Researcher: The target is a restriction endonuclease type IV Mrr domain-containing protein.

Target sequence: MRGNPFHNKLVEDAKCIFSRFGWKTYTERWFCTNGITTYFDLFARDGPLKIACEIETTSRHAVDNLRKAQAIGMPLWIIVPTRGVRQQIQRSLGCKPVFSGDKPVAVILPDELRQCIEEYINCKPII

Starting nanobody sequence: EVQLVESGGGLVQAGGSLGLSCSASGLTVSTSYNGWYRQAPGKQREFVARITTKGKTNYADTVKGRFTISRDNAKNTVYLQMNSLKPEDTAVYYCSSFRRGKDPYWGQGTLVTVSS

Modelled complex:
């Protein structure tokens, strides 16, 4: 079976968007904190700002990715291709918001990524 | 047409100070997110400082305490005051600006050389 080119395209699209904002991006980044080693599809940083990203084409790994993000204490964005996959992941996470660092875990669509970056840079609520 | 024009670069001795300006046209800096980045020869561009629409600032660890970003809304201009300069600060300095829902704009850069 060939790889998942759809997953790879989403990773590359996200990298491109972060790079337009001047962020450094890293793929397949391993982190070791307090003896726990974690792995993410995409890591992005810009000075003190850090984001871990997972690209999920299904809902299967959302809880495991969340566990990883909680171990390293940084924001986690789960980028999904469709509203349907978003709904499935949100149901898997349950009713309570789950935090990664000081932010709730976000499940976002590709066309929302720019807005999410802008809001994170500004550190302000939408109001 | 949006333009960002950096100025104020030049040669300065280590320990000295230099002020950079970024003059904007075609966008309003008070409703934009503004940043300074720098690129030394043979290196990737790196973040230096950022000021948000609400005036919150962030700095790279390597410049914290020495550099100050500020904004003059009446002049539509963003500034970077650089104090206690080191040879490692030698780079081309770029300003950036973006508004919600748009890709960032970048200036052409201004060279800062810090001699020992």

Modeller: Every structure and outcome here is computed by comparing predictions, and none is measured.

Researcher: Numbering sequentially along each chain, is this binder improved by tyrosine in place of Arg50 and leucine in place of Thr53 in CDR2, plus tyrosine in place of Pro104 in CDR3? The starting design, our template, has no reliable pose, so their contacts are unknown.

Modeller: It appears not; predicted binding worsens. The variant cannot be placed confidently either, so contacts offer no explanation.

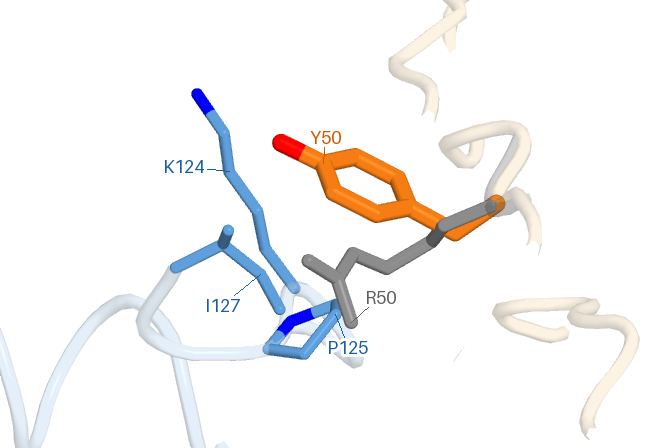
Tyrosine (orange) in place of binder Arg50 (gray), with target Lys124, Pro125 and Ile127 (blue) and the old binder overlaid on the new pose. Here and below, any dashes link polar atoms that lie close in one sampled model; the description keeps to bonds found in a majority of the models.

Researcher: In CDR3, do phenylalanine in place of Arg99 and alanine in place of Asp103 make the association less stable? Neither original residue has a known partner.

Modeller: Yes, the modelled association becomes less stable. Two charges disappear, but the pose is too uncertain to say whether either matters.

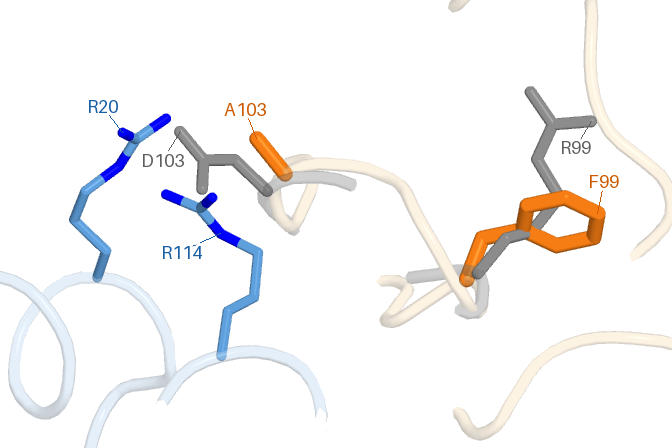
Alanine in place of binder Asp103 and phenylalanine in place of Arg99, with target Arg20 and Arg114.

Researcher: How would threonine in place of Lys102, another CDR3 residue without assigned contacts, change engagement with the target?

Modeller: It leaves predicted engagement about the same. The shorter, neutral threonine brushes target Phe21 and Glu118, perhaps too lightly to matter. The template keeps its lysine.

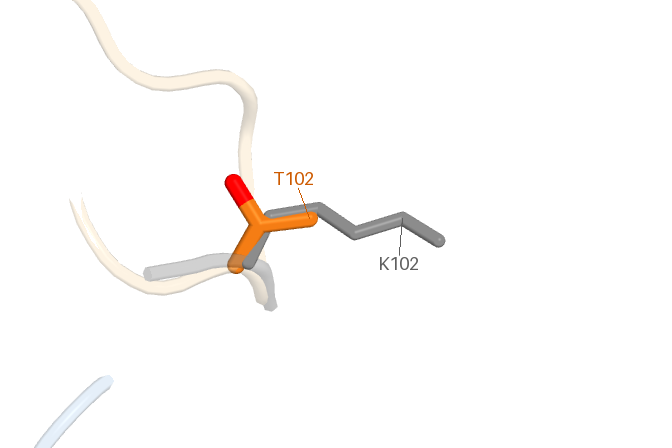
Threonine in place of binder Lys102, with no target residue near enough to draw.

Researcher: Do phenylalanine in place of both Tyr33 in CDR1 and Tyr59 in CDR2, and leucine in place of Phe98 in CDR3, hurt binding? Their original contacts are unresolved.

Modeller: Yes, they are predicted to hurt it. The binder gives up two hydroxyls and an aromatic ring, but no single loss can be blamed, and the pose stays doubtful.

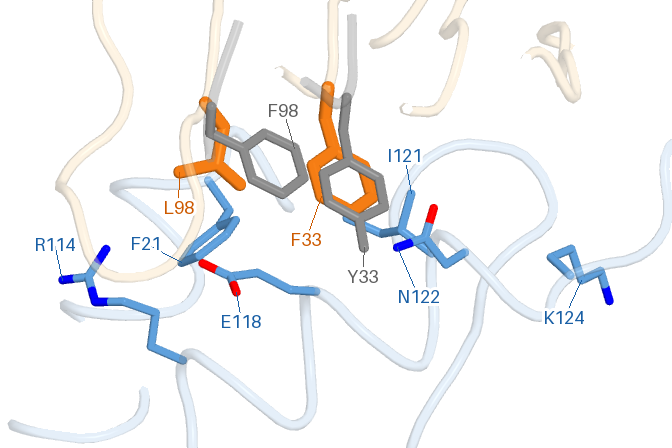
Phenylalanine in place of binder Tyr33 and leucine in place of Phe98, with target residues including Phe21, Glu118 and Ile121.

Researcher: Is the binder improved by tyrosine in place of Arg100 in CDR3, whose partners are also unknown?

Modeller: It appears not; computed binding worsens. Arginine's charge or flexibility may suit this position better than a ring, though no dependable pose supports that inference.

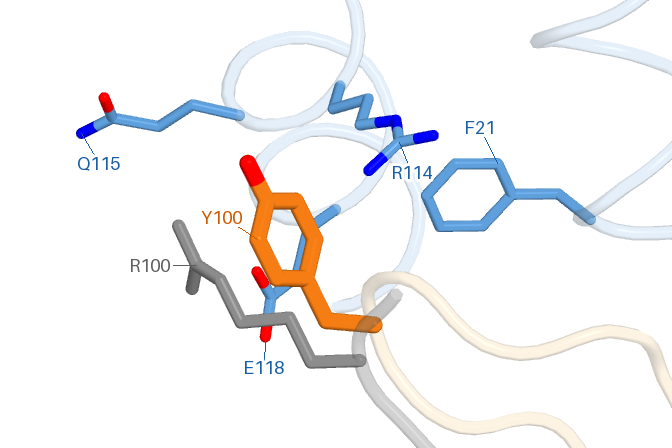
Tyrosine in place of binder Arg100, with target Phe21, Arg114, Gln115 and Glu118 and the old binder overlaid on the new pose.

Researcher: Take leucine in place of Arg50 and serine in place of Asn58 in CDR2, with arginine in place of Lys102 in CDR3, all without established contacts. Is the association less stable?

Modeller: Yes, its predicted stability falls. The binder's placement remains unclear, and so does the cause.

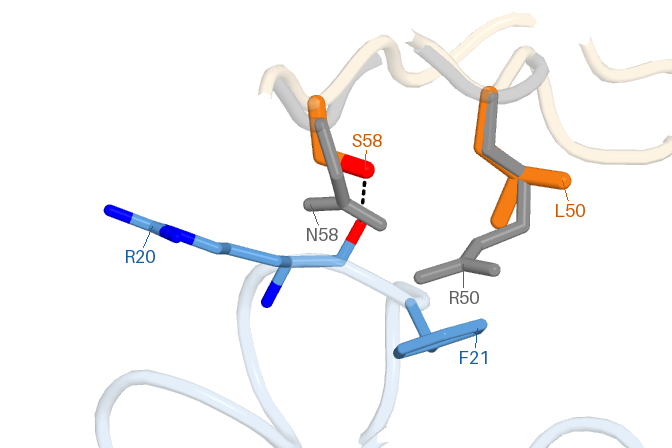
Leucine in place of binder Arg50 and serine in place of Asn58, with target Arg20 and Phe21 and the old binder overlaid on the new pose.

Researcher: How would isoleucine in place of both Tyr33 and Pro104, with serine in place of Asp103, change engagement? These CDR1 and CDR3 residues have no defined partners.

Modeller: They weaken modelled engagement. Adding branched hydrophobic side chains in this combination yields no trustworthy contacts to interpret.

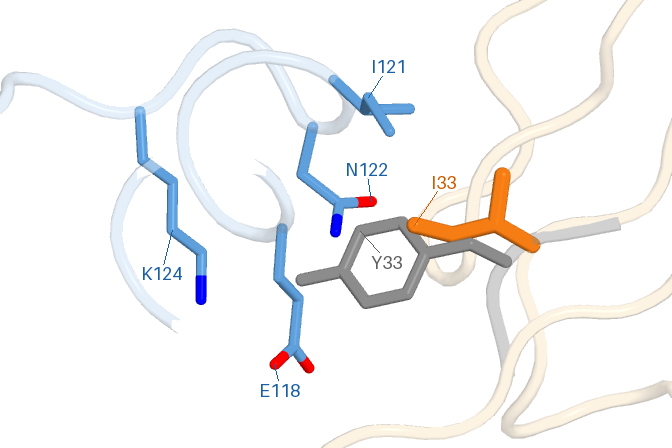
Isoleucine in place of binder Tyr33, with target Glu118, Ile121, Asn122 and Lys124.

Researcher: Within CDR3, where the template's contacts are unsettled, do serine in place of Arg100, glycine in place of Asp103 and alanine in place of Pro104 hurt binding?

Modeller: Yes, binding is expected to suffer. Adding glycine while removing proline could loosen the loop, but without a credible pose that is conjecture.

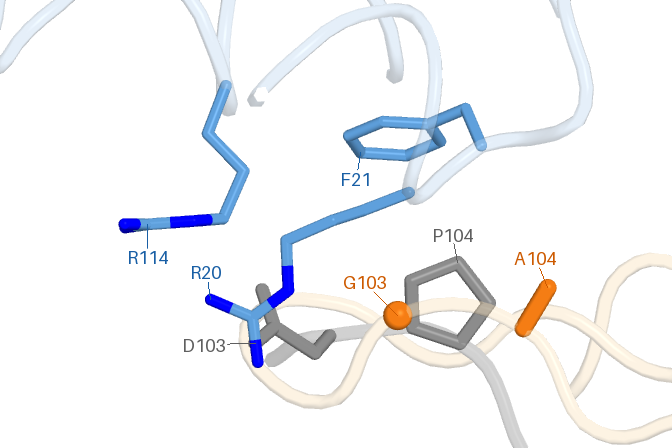
Alanine in place of binder Pro104 and glycine in place of Asp103, with target Arg20, Phe21 and Arg114.

Researcher: Is the binder improved by asparagine in place of Arg50 in CDR2 and tyrosine in place of Phe98 in CDR3, again with no known starting contacts?

Modeller: It appears not; predicted binding declines. The uncertain pose cannot distinguish the effect of the lost charge from that of the added hydroxyl.

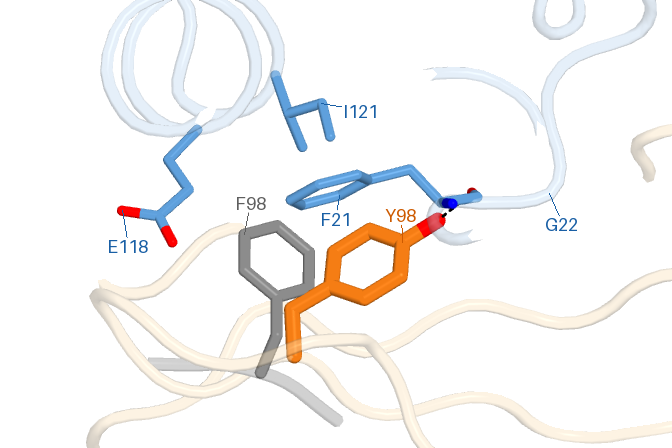
Tyrosine in place of binder Phe98, with target Phe21, Gly22, Glu118 and Ile121.

Researcher: Does serine in place of Asn58 alone, at that unplaced CDR2 position, make the association less stable?

Modeller: No, computed stability is about the same, and the pose remains unresolved. One small polar side chain may simply stand in for another. The template is unchanged.

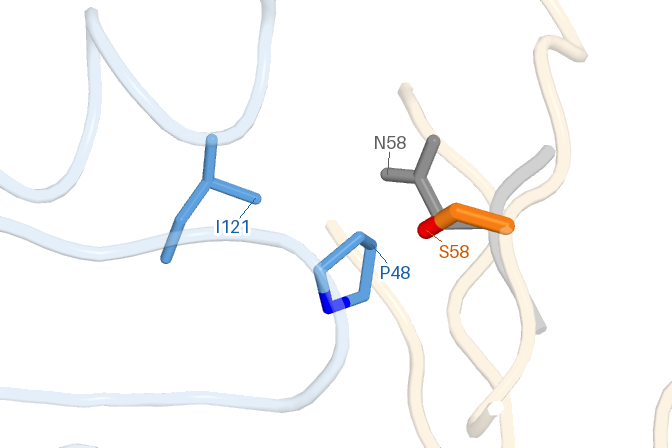
Serine in place of binder Asn58, with target Pro48 and Ile121.

Researcher: How would tryptophan in place of Phe98, whose CDR3 ring has no assigned partner, change engagement?

Modeller: It weakens predicted engagement, with no reliable contacts to show why. Variants with leucine or tyrosine here also fare worse, suggesting a preference for phenylalanine's shape, although only tryptophan is tested alone.

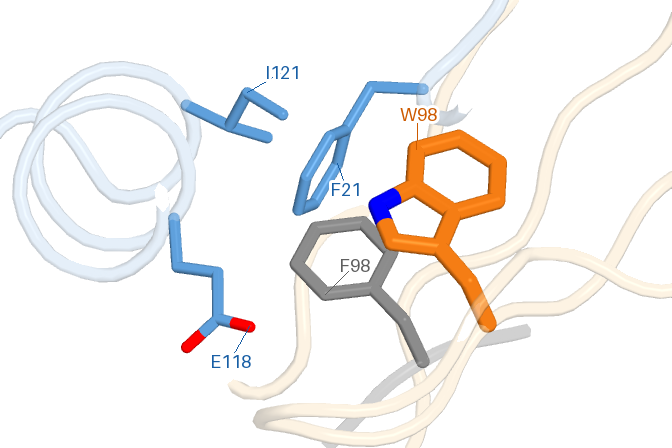
Tryptophan in place of binder Phe98, with target Phe21, Glu118 and Ile121.

Researcher: Do arginine in place of Lys56 and aspartate in place of Asn58 in CDR2, plus threonine in place of Lys102 in CDR3, hurt binding? None of the originals has established contacts.

Modeller: No, they help predicted binding greatly, and this variant becomes the template. A defined pose emerges: binder Asp58 rests against target Pro48, the arginine grazes target Asn122, Cys123 and Lys124, and the threonine skims target Phe21 and Arg114. Threonine alone makes little difference, so the gain probably needs one or both CDR2 substitutions, possibly acting with it.

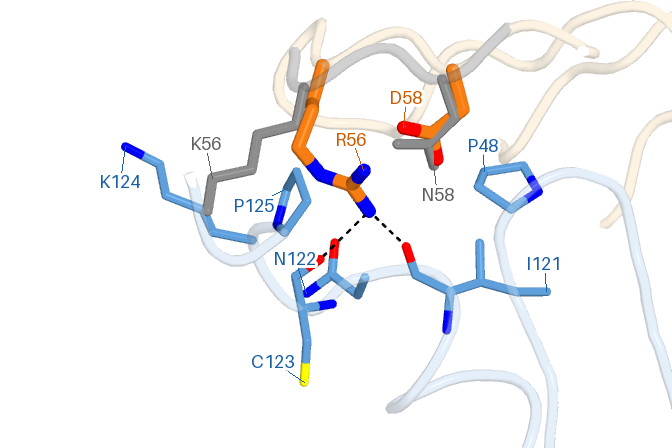
Aspartate in place of binder Asn58 and arginine in place of Lys56, with target residues including Pro48, Asn122, Cys123 and Lys124.

Researcher: Is the binder improved by glutamate in place of Arg99, a CDR3 residue with no persistent target contact?

Modeller: It appears so; predicted binding improves, and the template takes the glutamate. It makes no lasting contact either, but target Arg114 loses its salt bridge with binder Asp103 and hydrogen-bonds to the backbone of binder Thr102. The charge reversal may act indirectly, by shifting how the loop sits.

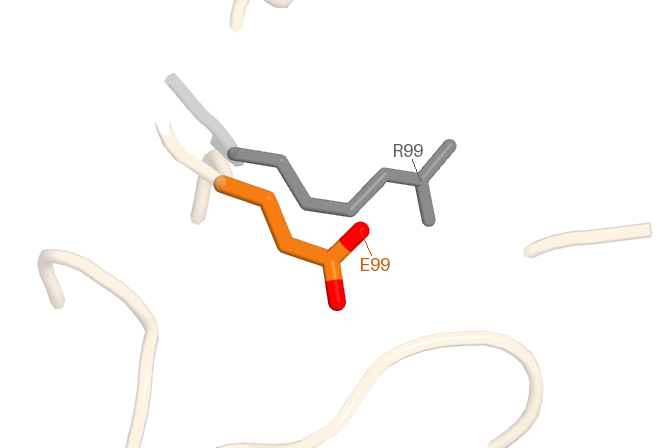
Glutamate in place of binder Arg99, with no target residue near enough to draw.

Researcher: Do serine in place of Tyr59 in CDR2 and serine in place of Gly101 in CDR3 destabilize the association? The tyrosine brushes target Pro48, and the glycine's backbone hydrogen-bonds to target Glu118.

Modeller: Yes, the modelled association becomes far less stable. Both contacts survive, but target Arg114 switches from the backbone of binder Thr102 back to binder Asp103. The loop may need glycine's conformational freedom, though losing the tyrosine ring could also matter.

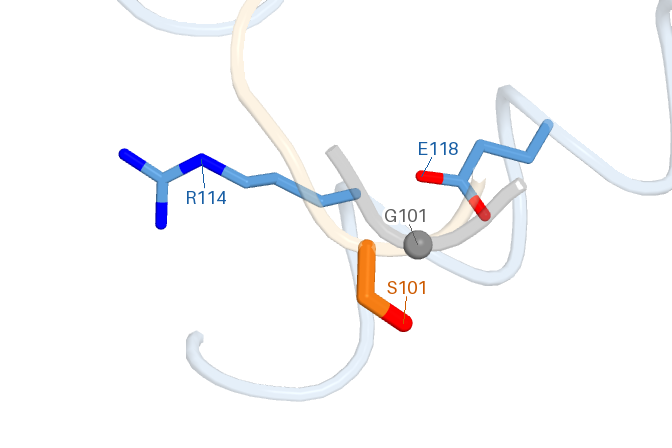
Serine in place of binder Gly101, with target Arg114 and Glu118.

Researcher: How would asparagine in place of Tyr33 in CDR1 and serine in place of Lys54 in CDR2 change engagement? The tyrosine lies against target Glu118, Ile121 and Asn122, while the lysine has no consistent partner.

Modeller: They strengthen predicted engagement, and both join the template. The asparagine only grazes target Ile121 and Asn122, and the serine holds no contact. However, binder Thr52 now packs against target Ile121, and binder Thr53 hydrogen-bonds to target Asn122. Removing the bulky ring plausibly lets CDR2 approach, although neither substitution is isolated.

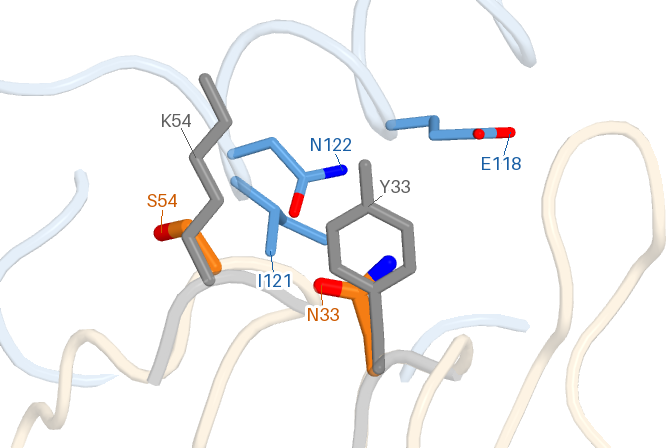
Asparagine in place of binder Tyr33 and serine in place of Lys54, with target Glu118, Ile121 and Asn122.

Researcher: Do tyrosine in place of binder Asn33 and glutamate in place of Arg56 hurt binding? The asparagine lightly touches target Ile121 and Asn122, and the arginine now hydrogen-bonds to that isoleucine's backbone.

Modeller: Yes, they hurt computed binding severely. The tyrosine packs against target Ile121 while binder Thr52 loses that contact, consistent with crowding. The glutamate merely brushes target Lys124 and cannot donate arginine's hydrogen bond, so both substitutions may contribute.

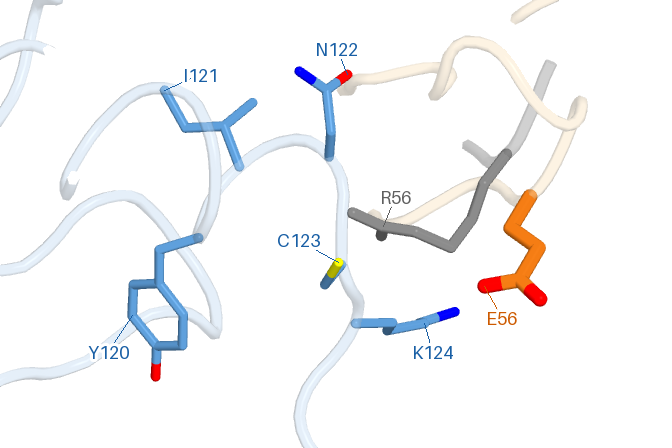
Glutamate in place of binder Arg56, with target residues Tyr120 through Lys124.

Researcher: Is the binder improved by leucine in place of Asp58, glutamate in place of Thr102 and alanine in place of Pro104? The aspartate meets target Pro48, the threonine's backbone bonds to target Arg114, and the proline rests on target Arg20 and Phe21.

Modeller: It appears not; predicted binding worsens sharply. The leucine packs against target Pro48 and Leu49, and the alanine forms a backbone-to-backbone hydrogen bond with target Arg20. But the glutamate only skims target Phe21, Arg114 and Glu118, and target Arg114 pairs with binder Asp103 again. Binder Arg50 also loses its bond to the backbone of target Asp46. The lost bonds and proline packing probably outweigh the gains.

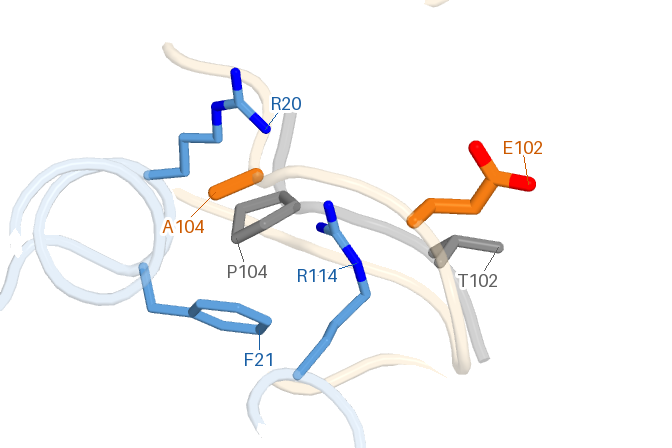
Glutamate in place of binder Thr102 and alanine in place of Pro104, with target Arg20, Phe21 and Arg114.

Researcher: Do glycine in place of binder Arg56, phenylalanine in place of Tyr59 and aspartate in place of Pro104 make the association less stable? On the target, the arginine bonds to the Ile121 backbone, the tyrosine grazes Pro48, and the proline sits against Arg20 and Phe21.

Modeller: Yes, it is predicted to be far less stable, and the binder can no longer be placed reliably. Losing the arginine's bond and the proline's packing may release two loops at once.

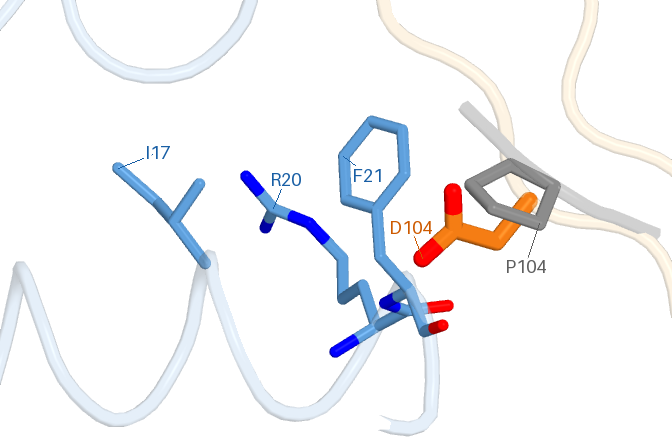
Aspartate in place of binder Pro104, with target Ile17, Arg20 and Phe21 and the variant overlaid on the earlier design's pose.

Researcher: Which design is best overall?

Modeller: The template carrying Asn33, Ser54, Arg56, Asp58, Glu99 and Thr102. It has a confidently modelled interface and far better predicted binding than the start.

Final sequence: EVQLVESGGGLVQAGGSLGLSCSASGLTVSTSNNGWYRQAPGKQREFVARITTSGRTDYADTVKGRFTISRDNAKNTVYLQMNSLKPEDTAVYYCSSFERGTDPYWGQGTLVTVSS

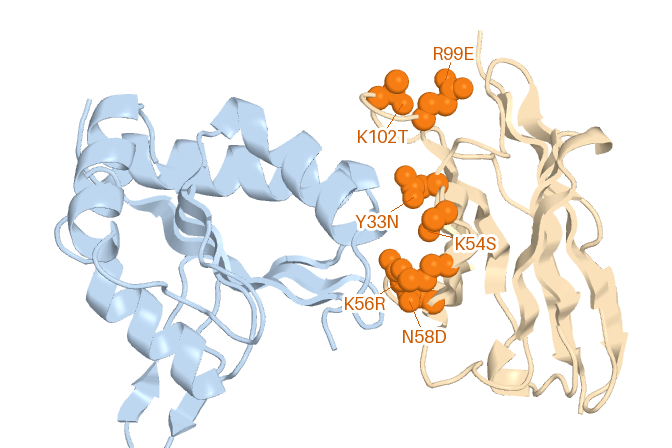
The whole final complex, with the target pale blue, the binder pale orange and side chains that differ from the start as orange spheres.

Researcher: What does this target want from a binder?

Modeller: The predictions favor compact packing surrounded by hydrogen bonds, many involving backbone. In CDR3, that means phenylalanine at 98 against target Phe21, Glu118 and Ile121, and proline at 104 against target Arg20 and Phe21. Binder Gly101 and Thr102 offer their backbones to target Glu118 and Arg114 respectively, while acidic binder Asp103 pairs with target Arg20.

In CDR2, they favor arginine at 50 for a salt bridge with target Asp46, arginine at 56 for the backbone of target Ile121, and aspartate at 58 against target Pro48. A smaller side chain at binder position 33 seems to let binder Thr52 and Thr53 reach target Ile121 and Asn122.

The framework contributes too, though no variant tests it. Binder Tyr37 hydrogen-bonds to target Asp46 and the Phe21 backbone, binder Phe47 covers target Asp46 and Gly47, and binder Trp106 bonds to the backbone of target Arg20.

The predictions argue against tryptophan at binder position 98 and tyrosine at 100. More tentatively, because the evidence comes from combined substitutions, they discourage replacing binder Arg50, Arg56, Tyr59, Gly101, Asp103 or Pro104, or trading backbone hydrogen bonds for extra hydrophobic contact.